The starting design was a 124-residue nanobody (VHH) that had no reliably predicted position on its target, a nucleotidyltransferase family protein from Zobellella (possibly a single domain of it). All structures and binding outcomes described here were computed, and none was measured.

Target sequence: MIEWSLSERELVLSLLRRHLPPEIRVSVFGSRTKAGKSRPYSDLDLLLTGPDKIPRALLFQLEEAFEQSTLPYRVDIVDAHRISPSFLAAILEDGTELDWRATA

Starting nanobody sequence: EVQLVESGGGLVRAGGSLRLSCAASLRTFTFSNTVMGWFRQDPGKEREFVAAILVSIGITSYPDSVKGRFTISKDNARNAVYLQMNNLKPEDTAVYYCAVVPLGSRVPSRPKYWGQGTQVTVSS

The predicted pose of the binder on its target:
């Protein structure tokens, strides 16, 4: 299990506040670990939900801000209103296997 | 703890309709912060994706095989999702499973929870 550090979390929040208007909701979720890579932990995925599609220029600026940052992992930015059918399906398919006796 | 209970399956003639329901009991996360959906499975086969909904804003996803015939929807008050299946065909015969993935959880992966399944049989 990989968690971001306190400094990494604050960096992510500062970048979001700098670039996003306040009405956009941000949901954080992890991507699967990249098997066979030199890095053992998962990418960070951010799902951004606004009242409508987020302008592409804003998304590109935010993506660039994360790429220029000191974060040790890749950050993927997904606009909920542009989510592809395959990506939404992948979120549902890529969930952790649940033990038949397990509960949350 | 998470429990998903499917209902609404049954036998229907080709061209008919059914509405499946999935009621969710979610103790550790909020219904509106989930992706929910439906899968179906023939015996001996892998589960096939049928429909998904991003519960927060109602955005949906379907494979081509059901697009235009099936509609997923939600009821926030009842913590439920529904699958309206129209113009049913014999190849839609399967056990249908509800699934949920909570969003915003900590890594390494997103937990997924399944219901018990409900049988849908479409006769010629």
């Amino acid at each position: 299990m990989i968690e971001w550090s306190l400094s990494e979390r604050e960096l992510v929040l500062s970048l979001l506040r700098r670039h996003l208007p306040p009405e956009i909701r941000v949901s954080v979720f992890g991507s699967r670990t990249k098997a066979g890579k030199s890095r053992p932990y998962s990418d960070l995925d951010l799902l951004l939900t606004g009242p409508d599609k987020i302008p592409r220029a804003l998304l590109f600026q935010l993506e660039e801000a994360f790429e220029q940052s000191t974060l040790p992992y890749r950050v993927d930015i997904v606009d909920a209103h542009r989510i592809s059918p395959s990506f939404l399906a992948a979120i549902l398919e890529d969930g952790t296997e649940l033990d038949w006796r397990a509960t949350a | 703890e998470v429990q998903l209970v499917e209902s609404g399956g049954g036998l229907v003639r080709a061209g008919g309709s059914l509405r499946l329901s999935c009621a969710a009991s979610l103790r550790t996360f909020t219904f509106s912060n989930t992706v929910m959906g439906w899968f179906r499975q023939d015996p001996g086969k892998e589960r096939e994706f049928v429909a998904a909904i991003l519960v927060s804003i109602g955005i949906t996803s379907y494979p081509d095989s059901v697009k235009g015939r099936f509609t997923i929807s939600k009821d926030n008050a009842r913590n439920a999702v529904y699958l309206q299946m129209n113009n049913l065909k014999p190849e839609d015969t399967a056990v249908y499973y509800c699934a949920v993935v909570p969003l915003g959880s900590r890594v390494p992966s997103r937990p997924k929870y399944w219901g018990q399944g409900t049988q849908v049989t479409v006769s010629s």

Residues are numbered sequentially along each chain, not by an antibody scheme. All mutations were made in the binder, each set on the working design, the best obtained up to that point.

## Trial 1

G37K in CDR1, S61F in CDR2 and R106A in CDR3 together seemed to diminish predicted affinity. They added a charge and an aromatic ring and removed an arginine. Neither design docked convincingly, so contacts offered no explanation, and the starting design was kept.

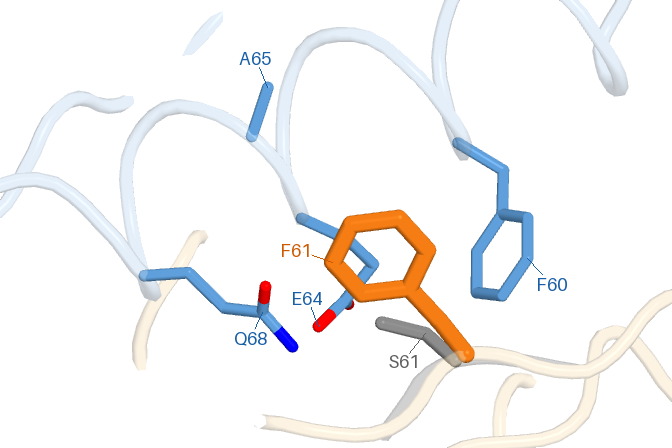
S61F near target Phe60, Glu64 and Gln68, with the old side chain in gray, the new one in orange and target residues in blue. The close-ups each come from a single predicted structure, whose polar contacts are dashed; a bond that most other predictions lack is treated as absent in the text.

## Trial 2

With L103R and P108E included, the binder was expected to underperform the working design. Both put charged side chains at nonpolar CDR3 positions. The binder still lacked a dependable pose, leaving the decline unexplained.

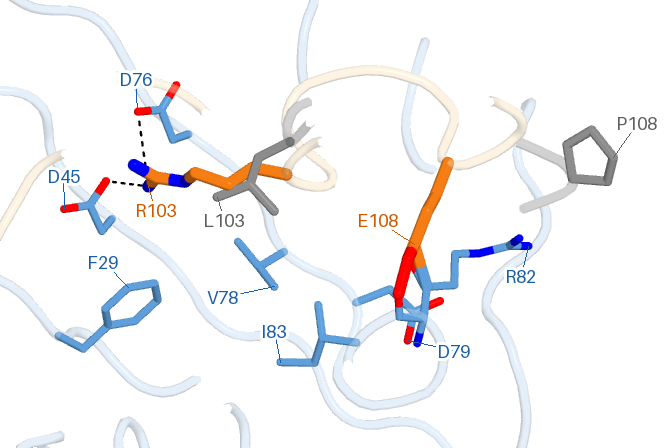
P108E and L103R with target Phe29, Asp45, Asp76, Asp79 and Arg82.

## Trial 3

Introducing L103E and S105T into CDR3 decreased the computed affinity. Position 103 had now received either charge without benefit, though always beside another mutation and with no trustworthy contacts to interpret.

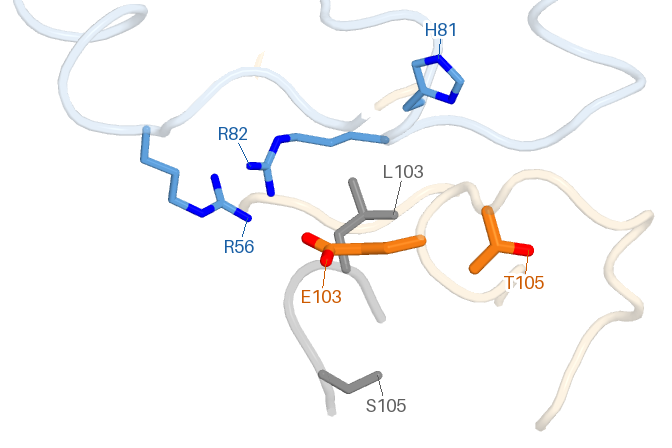
L103E and S105T with target Arg56, His81 and Arg82.

## Trial 4

For the binder carrying S56F in CDR2 with R110L and Y113W in CDR3, modelled association was disfavored relative to the working design. The added hydrophobic bulk produced no defined interface, and the starting design again stayed in place.

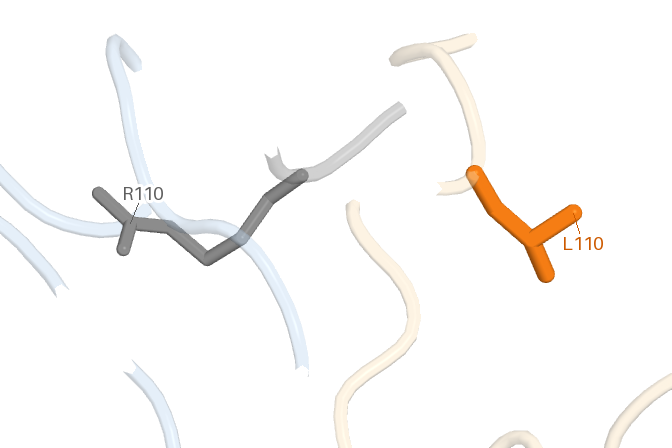
R110L, with no target residue close enough to be drawn.

## Trial 5

The CDR3 set R106S, V107P and K112R was a predicted winner for binding and became the working design. A credible pose now appeared, in which binder Arg112 hydrogen-bonded to the backbone of target Glu93, at the end of a helix. Arginine's guanidinium group offers more hydrogen-bond donors than lysine's amine, which may suit the exposed carbonyls at a helix end. Binder Ser106 and Pro107 made no persistent contact, but they could have reshaped the loop, so the gain could not be assigned to Arg112 alone.

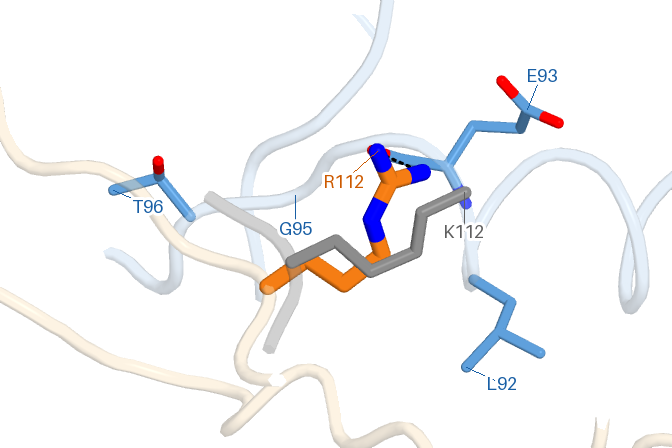
K112R with target Leu92, Glu93, Gly95 and Thr96.

## Trial 6

When G104N, P107A and R112A were made in CDR3, predicted binding went down, and the variant could no longer be placed with confidence. Binder Gly104 had hydrogen-bonded through its backbone to target Glu97, while Pro107 had no lasting partner. Alanine could not reproduce the bond from binder Arg112 to the target Glu93 backbone, a plausible contributor to the loss.

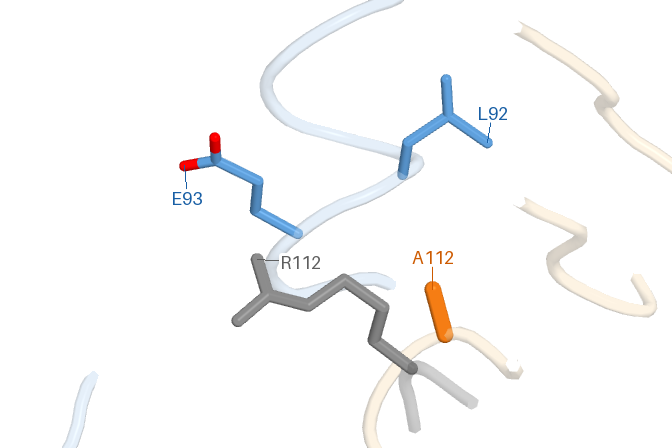
R112A with target Leu92 and Glu93.

## Trial 7

P111L and R112F, neighbors in CDR3, seemed to diminish predicted affinity sharply, and no reliable pose remained. Binder Pro111 had no stable contact to lose. Phenylalanine at 112 retained bulk but had no side-chain donor for the target Glu93 backbone, suggesting that this position needed hydrogen bonding as well as size.

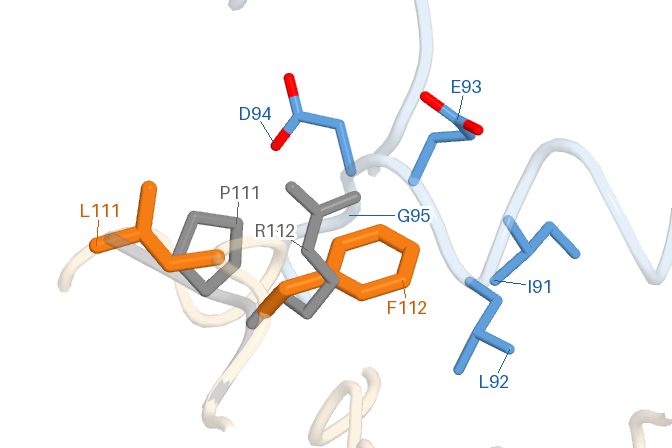
R112F and P111L with target residues Ile91 to Gly95.

## Trial 8

With T60Y in CDR2 and L103R in CDR3, the binder was expected to fall far short of the working design. Binder Thr60 had grazed target Pro85 and Leu88, and binder Leu103 had lightly touched target Ser27, Leu47, Ile91 and Glu97. The variant lost its defined pose. A large ring may have crowded the helix, or a charge may have been unwelcome on the partly hydrophobic surface beside position 103.

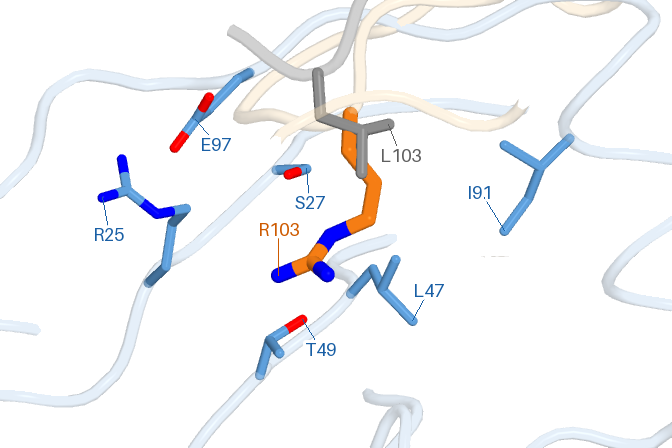
L103R with target Arg25, Ser27, Leu47, Ile91 and Glu97.

## Trial 9

Introducing I53L into CDR2 and S105R into CDR3 greatly decreased the computed affinity and left the pose uncertain. Binder Ile53 had only brushed target Leu88, as Ser105 had target Glu97. Although arginine could in principle pair with that glutamate, no benefit emerged, and such faint contacts did not explain so large a loss.

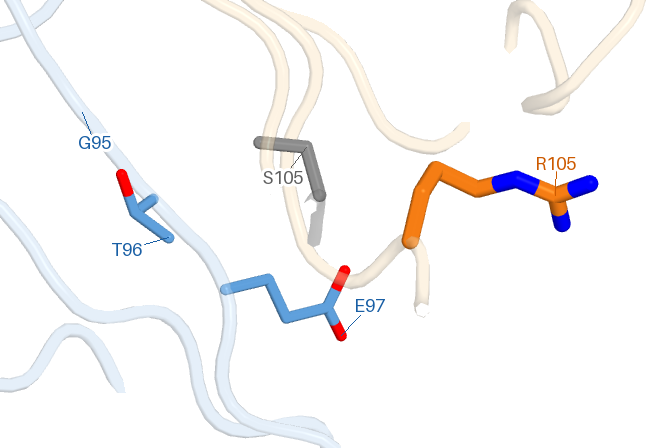
S105R with target Gly95, Thr96 and Glu97.

## Trial 10

For the binder carrying P107V and P111Y in CDR3, modelled association was strongly favored over the working design, which it replaced. Neither proline had held a contact. The restored Val107 packed against Arg25 and Glu97 on the target's strands. Binder Tyr111 lay against target Ser27, Asp94, Gly95 and Thr96 and hydrogen-bonded to the backbone of target Ile91. Tyrosine plausibly suited this spot because a flat ring can rest on the surface left open by glycine while its hydroxyl reaches the main chain.

The pose also shifted. Binder Leu54 gained packing on target Ile83, and Ile59 on target Ser84 and Pro85, while binder Val35 left target Ile91 and Ile57 left target Ala80 and His81. The gain therefore belonged to both mutations and the rearranged interface together.

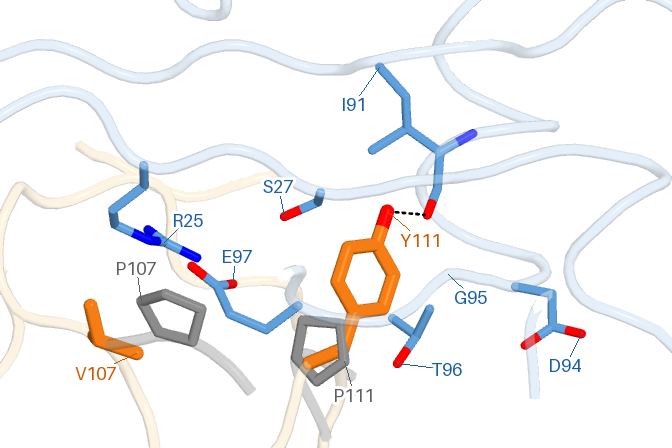
P111Y and P107V with target Arg25, Ser27, Ile91 and Asp94 to Glu97.

## Trial 11

The pairing of I59S in CDR2 with S105A in CDR3 was predicted to be a heavy loser for binding. Binder Ile59 had covered target Ser84, Pro85 and Leu88 at the start of the helix, whereas the small, polar serine held no contact. Position 105 traded slight contact with target Arg25, Gly50 and Pro51 for slight contact with Glu97. The binder moved, and its Ile57 met target His81, but Leu54 lost target Ile83, and Gly104 and Val107 lost target Arg25. Removal of hydrophobic packing at 59 was the likelier cause.

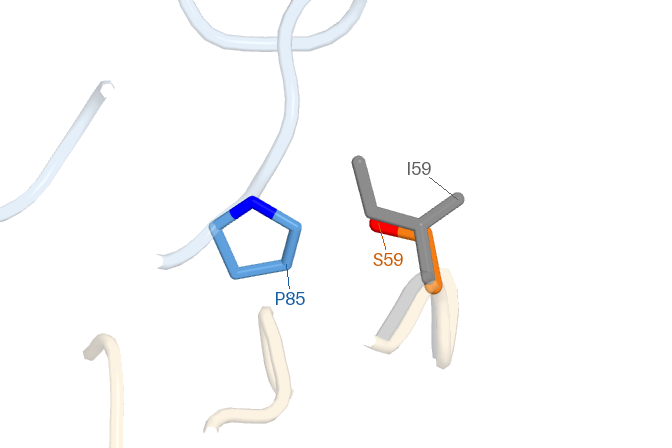
I59S with target Pro85.

## Trial 12

When I59S was made together with G104D in CDR3, predicted binding dropped steeply, and no dependable pose was found. The packing of binder Ile59 on the helix was again given up, and the backbone hydrogen bond from binder Gly104 to target Arg25 could no longer be established. The recurrence pointed toward I59S but left the effect of the aspartate open.

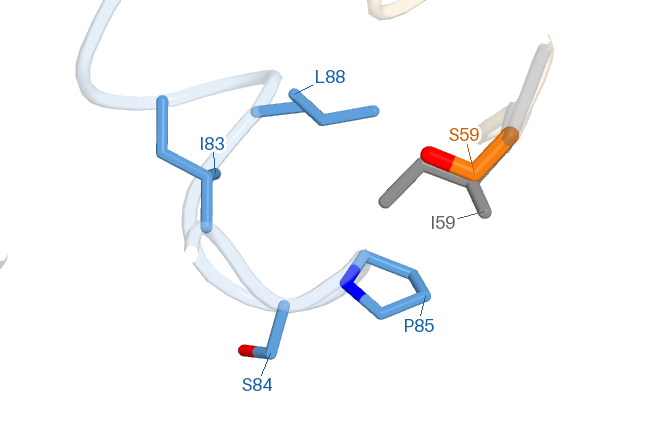
I59S with target Ile83, Ser84, Pro85 and Leu88.

## Trial 13

G104D and S106R, both in CDR3, seemed to enhance predicted affinity and were carried forward. Binder Asp104 kept the backbone hydrogen bond that glycine had made to target Arg25, and the restored Arg106, like serine, only skimmed that residue. The new packing came from binder Ser105, between them, which settled onto the target's Gly50–Pro51 loop. The pair may have adjusted the shape of CDR3, and a negative charge near Arg25 may have helped, although no salt bridge was seen. Asp104 was evidently tolerated here, further implicating I59S in the previous trial.

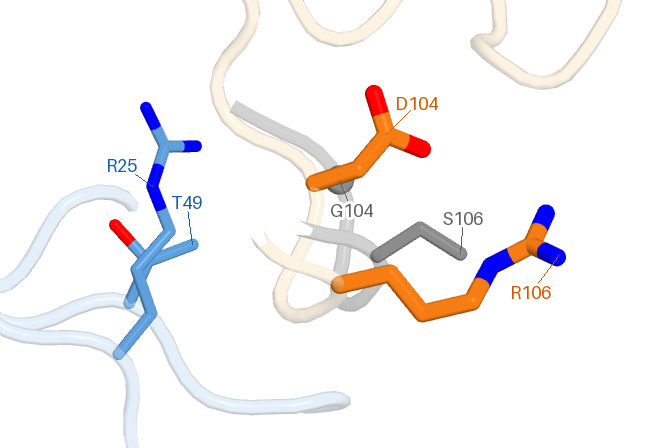
G104D and S106R with target Arg25 and Thr49.

## Trial 14

With L54M in CDR2 and S105T and Y111G in CDR3, the binder was expected to underperform the working design by a wide margin. Glycine retained none of the packing or hydrogen bonding of Tyr111, probably the greatest cost. Binder Met54 lay on target His81 instead of the hydrophobic Ile83 and Leu88, and Thr105 on target Thr49 and Gly50 instead of Gly50 and Pro51. Binder Ser61 gained a hydrogen bond to the target Pro85 backbone, but Phe49 lost target Glu93, and Pro102 and Val107 lost target Arg25.

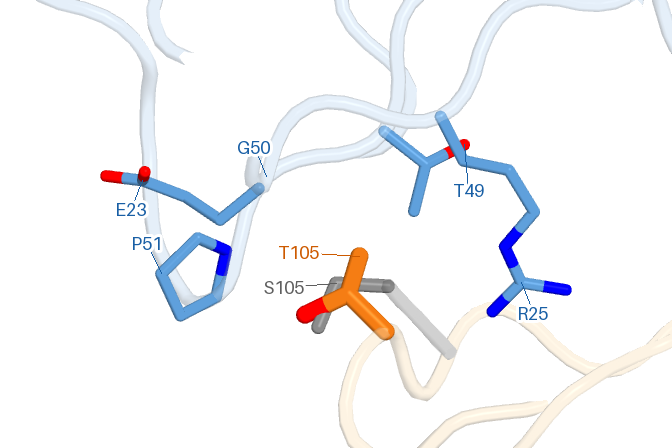
S105T with target Glu23, Arg25, Thr49, Gly50 and Pro51.

## Trial 15

Introducing I59M into CDR2 and P102Y into CDR3 markedly decreased the computed affinity. Binder Met59 preserved the isoleucine's contacts and also reached target Ile83, yet binder Leu54 lost target Ile83 and Leu88, and Phe49 lost target Glu93. Binder Tyr102 made only glancing contact with target Arg25, without proline's backbone hydrogen bond. The longer methionine may have displaced Leu54, or proline may have been needed to hold the CDR3 backbone in position.

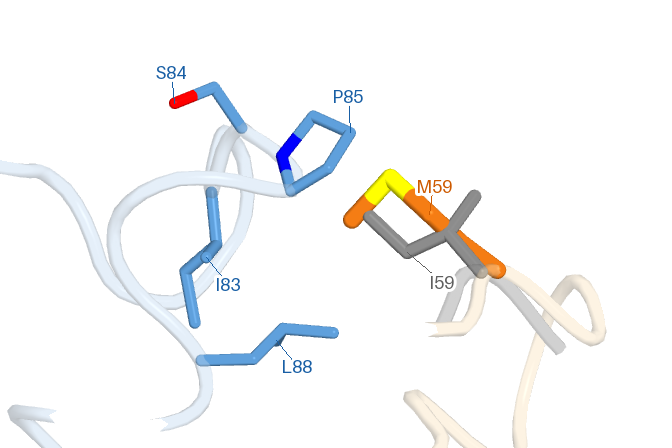
I59M with target Ile83, Ser84, Pro85 and Leu88.

## Trial 16

For the binder carrying V101I, S105I and Y111F in CDR3, modelled association was strongly disfavored, and the pose became indeterminate. Binder Val101 had packed on target Ile91 and Leu92, and Ser105 on target Gly50 and Pro51, so larger side chains may have crowded either site. Phenylalanine at 111 kept the ring but lacked a hydroxyl to bond with the target Ile91 backbone. This was consistent with a role for the hydroxyl but did not isolate it.

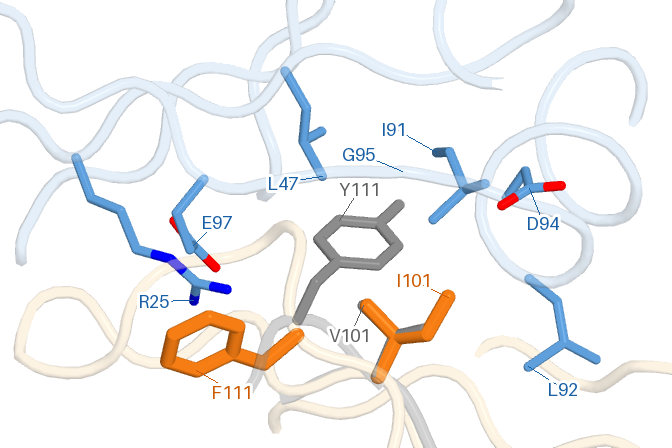
Y111F and V101I with target Arg25, Ile91, Leu92, Asp94 and Gly95.

## Trial 17

I59T in CDR2 with R112D in CDR3 was a predicted loser for binding by a large margin, with no credible pose. In the working design, binder Arg112 hydrogen-bonded to the backbones of target Leu92 and Glu93 and formed a salt bridge with target Asp94. Aspartate removed those donors and would probably be repelled by this acidic patch. Threonine at 59 kept isoleucine's branching but offered less nonpolar surface to target Pro85 and Leu88.

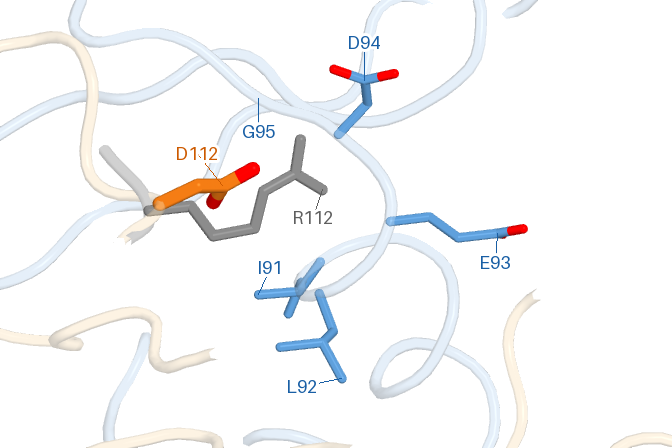
R112D with target residues Ile91 to Gly95.

## Trial 18

When S105Y, P108T and Y111N were made in CDR3, predicted binding fell substantially. Binder Tyr105 packed on target Thr49, Gly50 and Pro51 and formed a backbone hydrogen bond to target Arg25. However, binder Pro102 and Asp104 lost their bonds to that arginine, and Thr108 only grazed it and Glu97, where proline had packed on Arg25. Binder Asn111 held no contact, suggesting that a polar group alone could not replace tyrosine. Binder Phe49 also lost target Glu93, and new packing by binder Ala99 on target Leu92 and Arg112 on target Asp94 did not compensate.

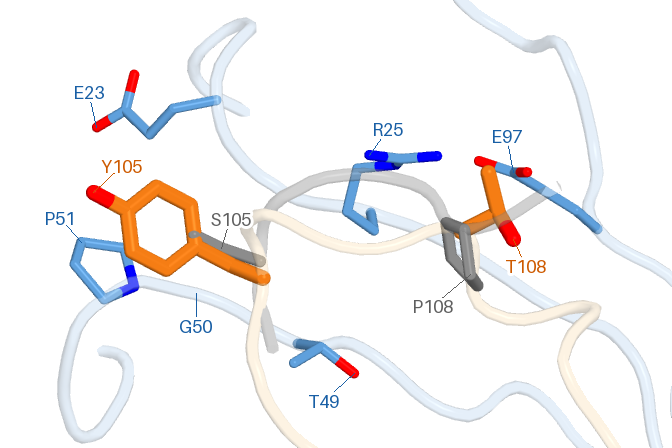
S105Y and P108T with target Arg25, Thr49, Gly50, Pro51 and Glu97.

## Trial 19

P102W and Y111R in CDR3 seemed to diminish predicted affinity severely. Neither new side chain kept a stable contact, so the bond from binder Pro102 to target Arg25 and all the interactions of Tyr111 disappeared. The pose shifted, with binder Val35 returning to target Ile91 and Ile57 to target Ala80 and His81. Meanwhile binder Leu54, Ile59 and Leu103 left target Ile83, Pro85 and Ala80, respectively. This partly reversed the movement in trial 10, supporting the inference that Tyr111 helped set the binder's orientation.

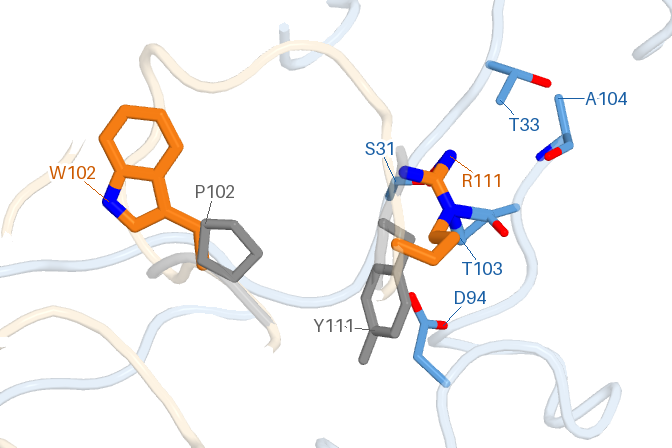
Y111R and P102W with target Ser31, Thr33, Asp94, Thr103 and Ala104.

## The final design and the target's preferences

The best design overall came from trial 13. It had a confidently modelled interface and was predicted to bind far better than the starting design. Because positions 106 and 107 had reverted, it differed from the start only by G104D, P111Y and K112R.

Final nanobody sequence: EVQLVESGGGLVRAGGSLRLSCAASLRTFTFSNTVMGWFRQDPGKEREFVAAILVSIGITSYPDSVKGRFTISKDNARNAVYLQMNNLKPEDTAVYYCAVVPLDSRVPSRYRYWGQGTQVTVSS

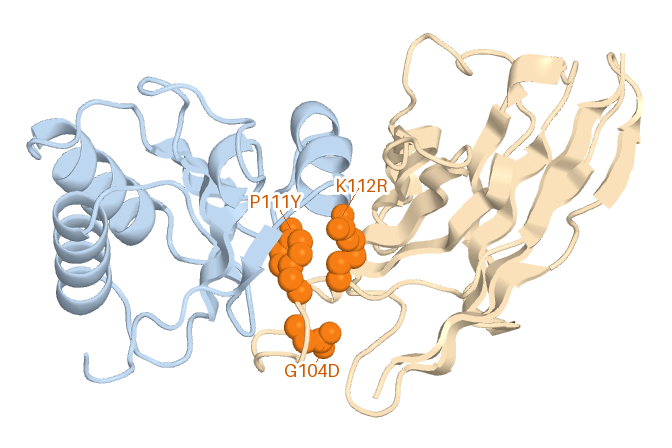
The final complex, with the target in pale blue, the binder in pale orange and side chains that differ from the start as orange spheres.

The predictions favored hydrophobic cover for the target helix spanning Pro85 to Glu93. Binder Val35, Ala52, Leu54, Ile59 and Ser61 surrounded target Leu88, while binder Val35, Val101 and framework residues Phe39 and Phe49 enclosed target Leu92. At the end of that helix, they favored a ring with a hydroxyl, Tyr111, and a positive hydrogen-bond donor, Arg112, facing target Ile91 to Thr96. Target Arg25 was best met by backbone hydrogen bonds from binder positions 102 and 104 and by compact nonpolar residues, Val107 and Pro108, with the small Ser105 resting on the nearby loop. Framework Glu46 added a salt bridge to target Lys37.

The predictions argued against polar or longer side chains at binder position 59, bulky aromatics at 102, charges at 103 and replacement of Ser105. They also disfavored every tested substitution of Tyr111, and neutral or acidic residues at 112. Since every trial combined mutations, these preferences remained inferences, firmest where losses recurred with different partners, as at positions 59, 111 and 112.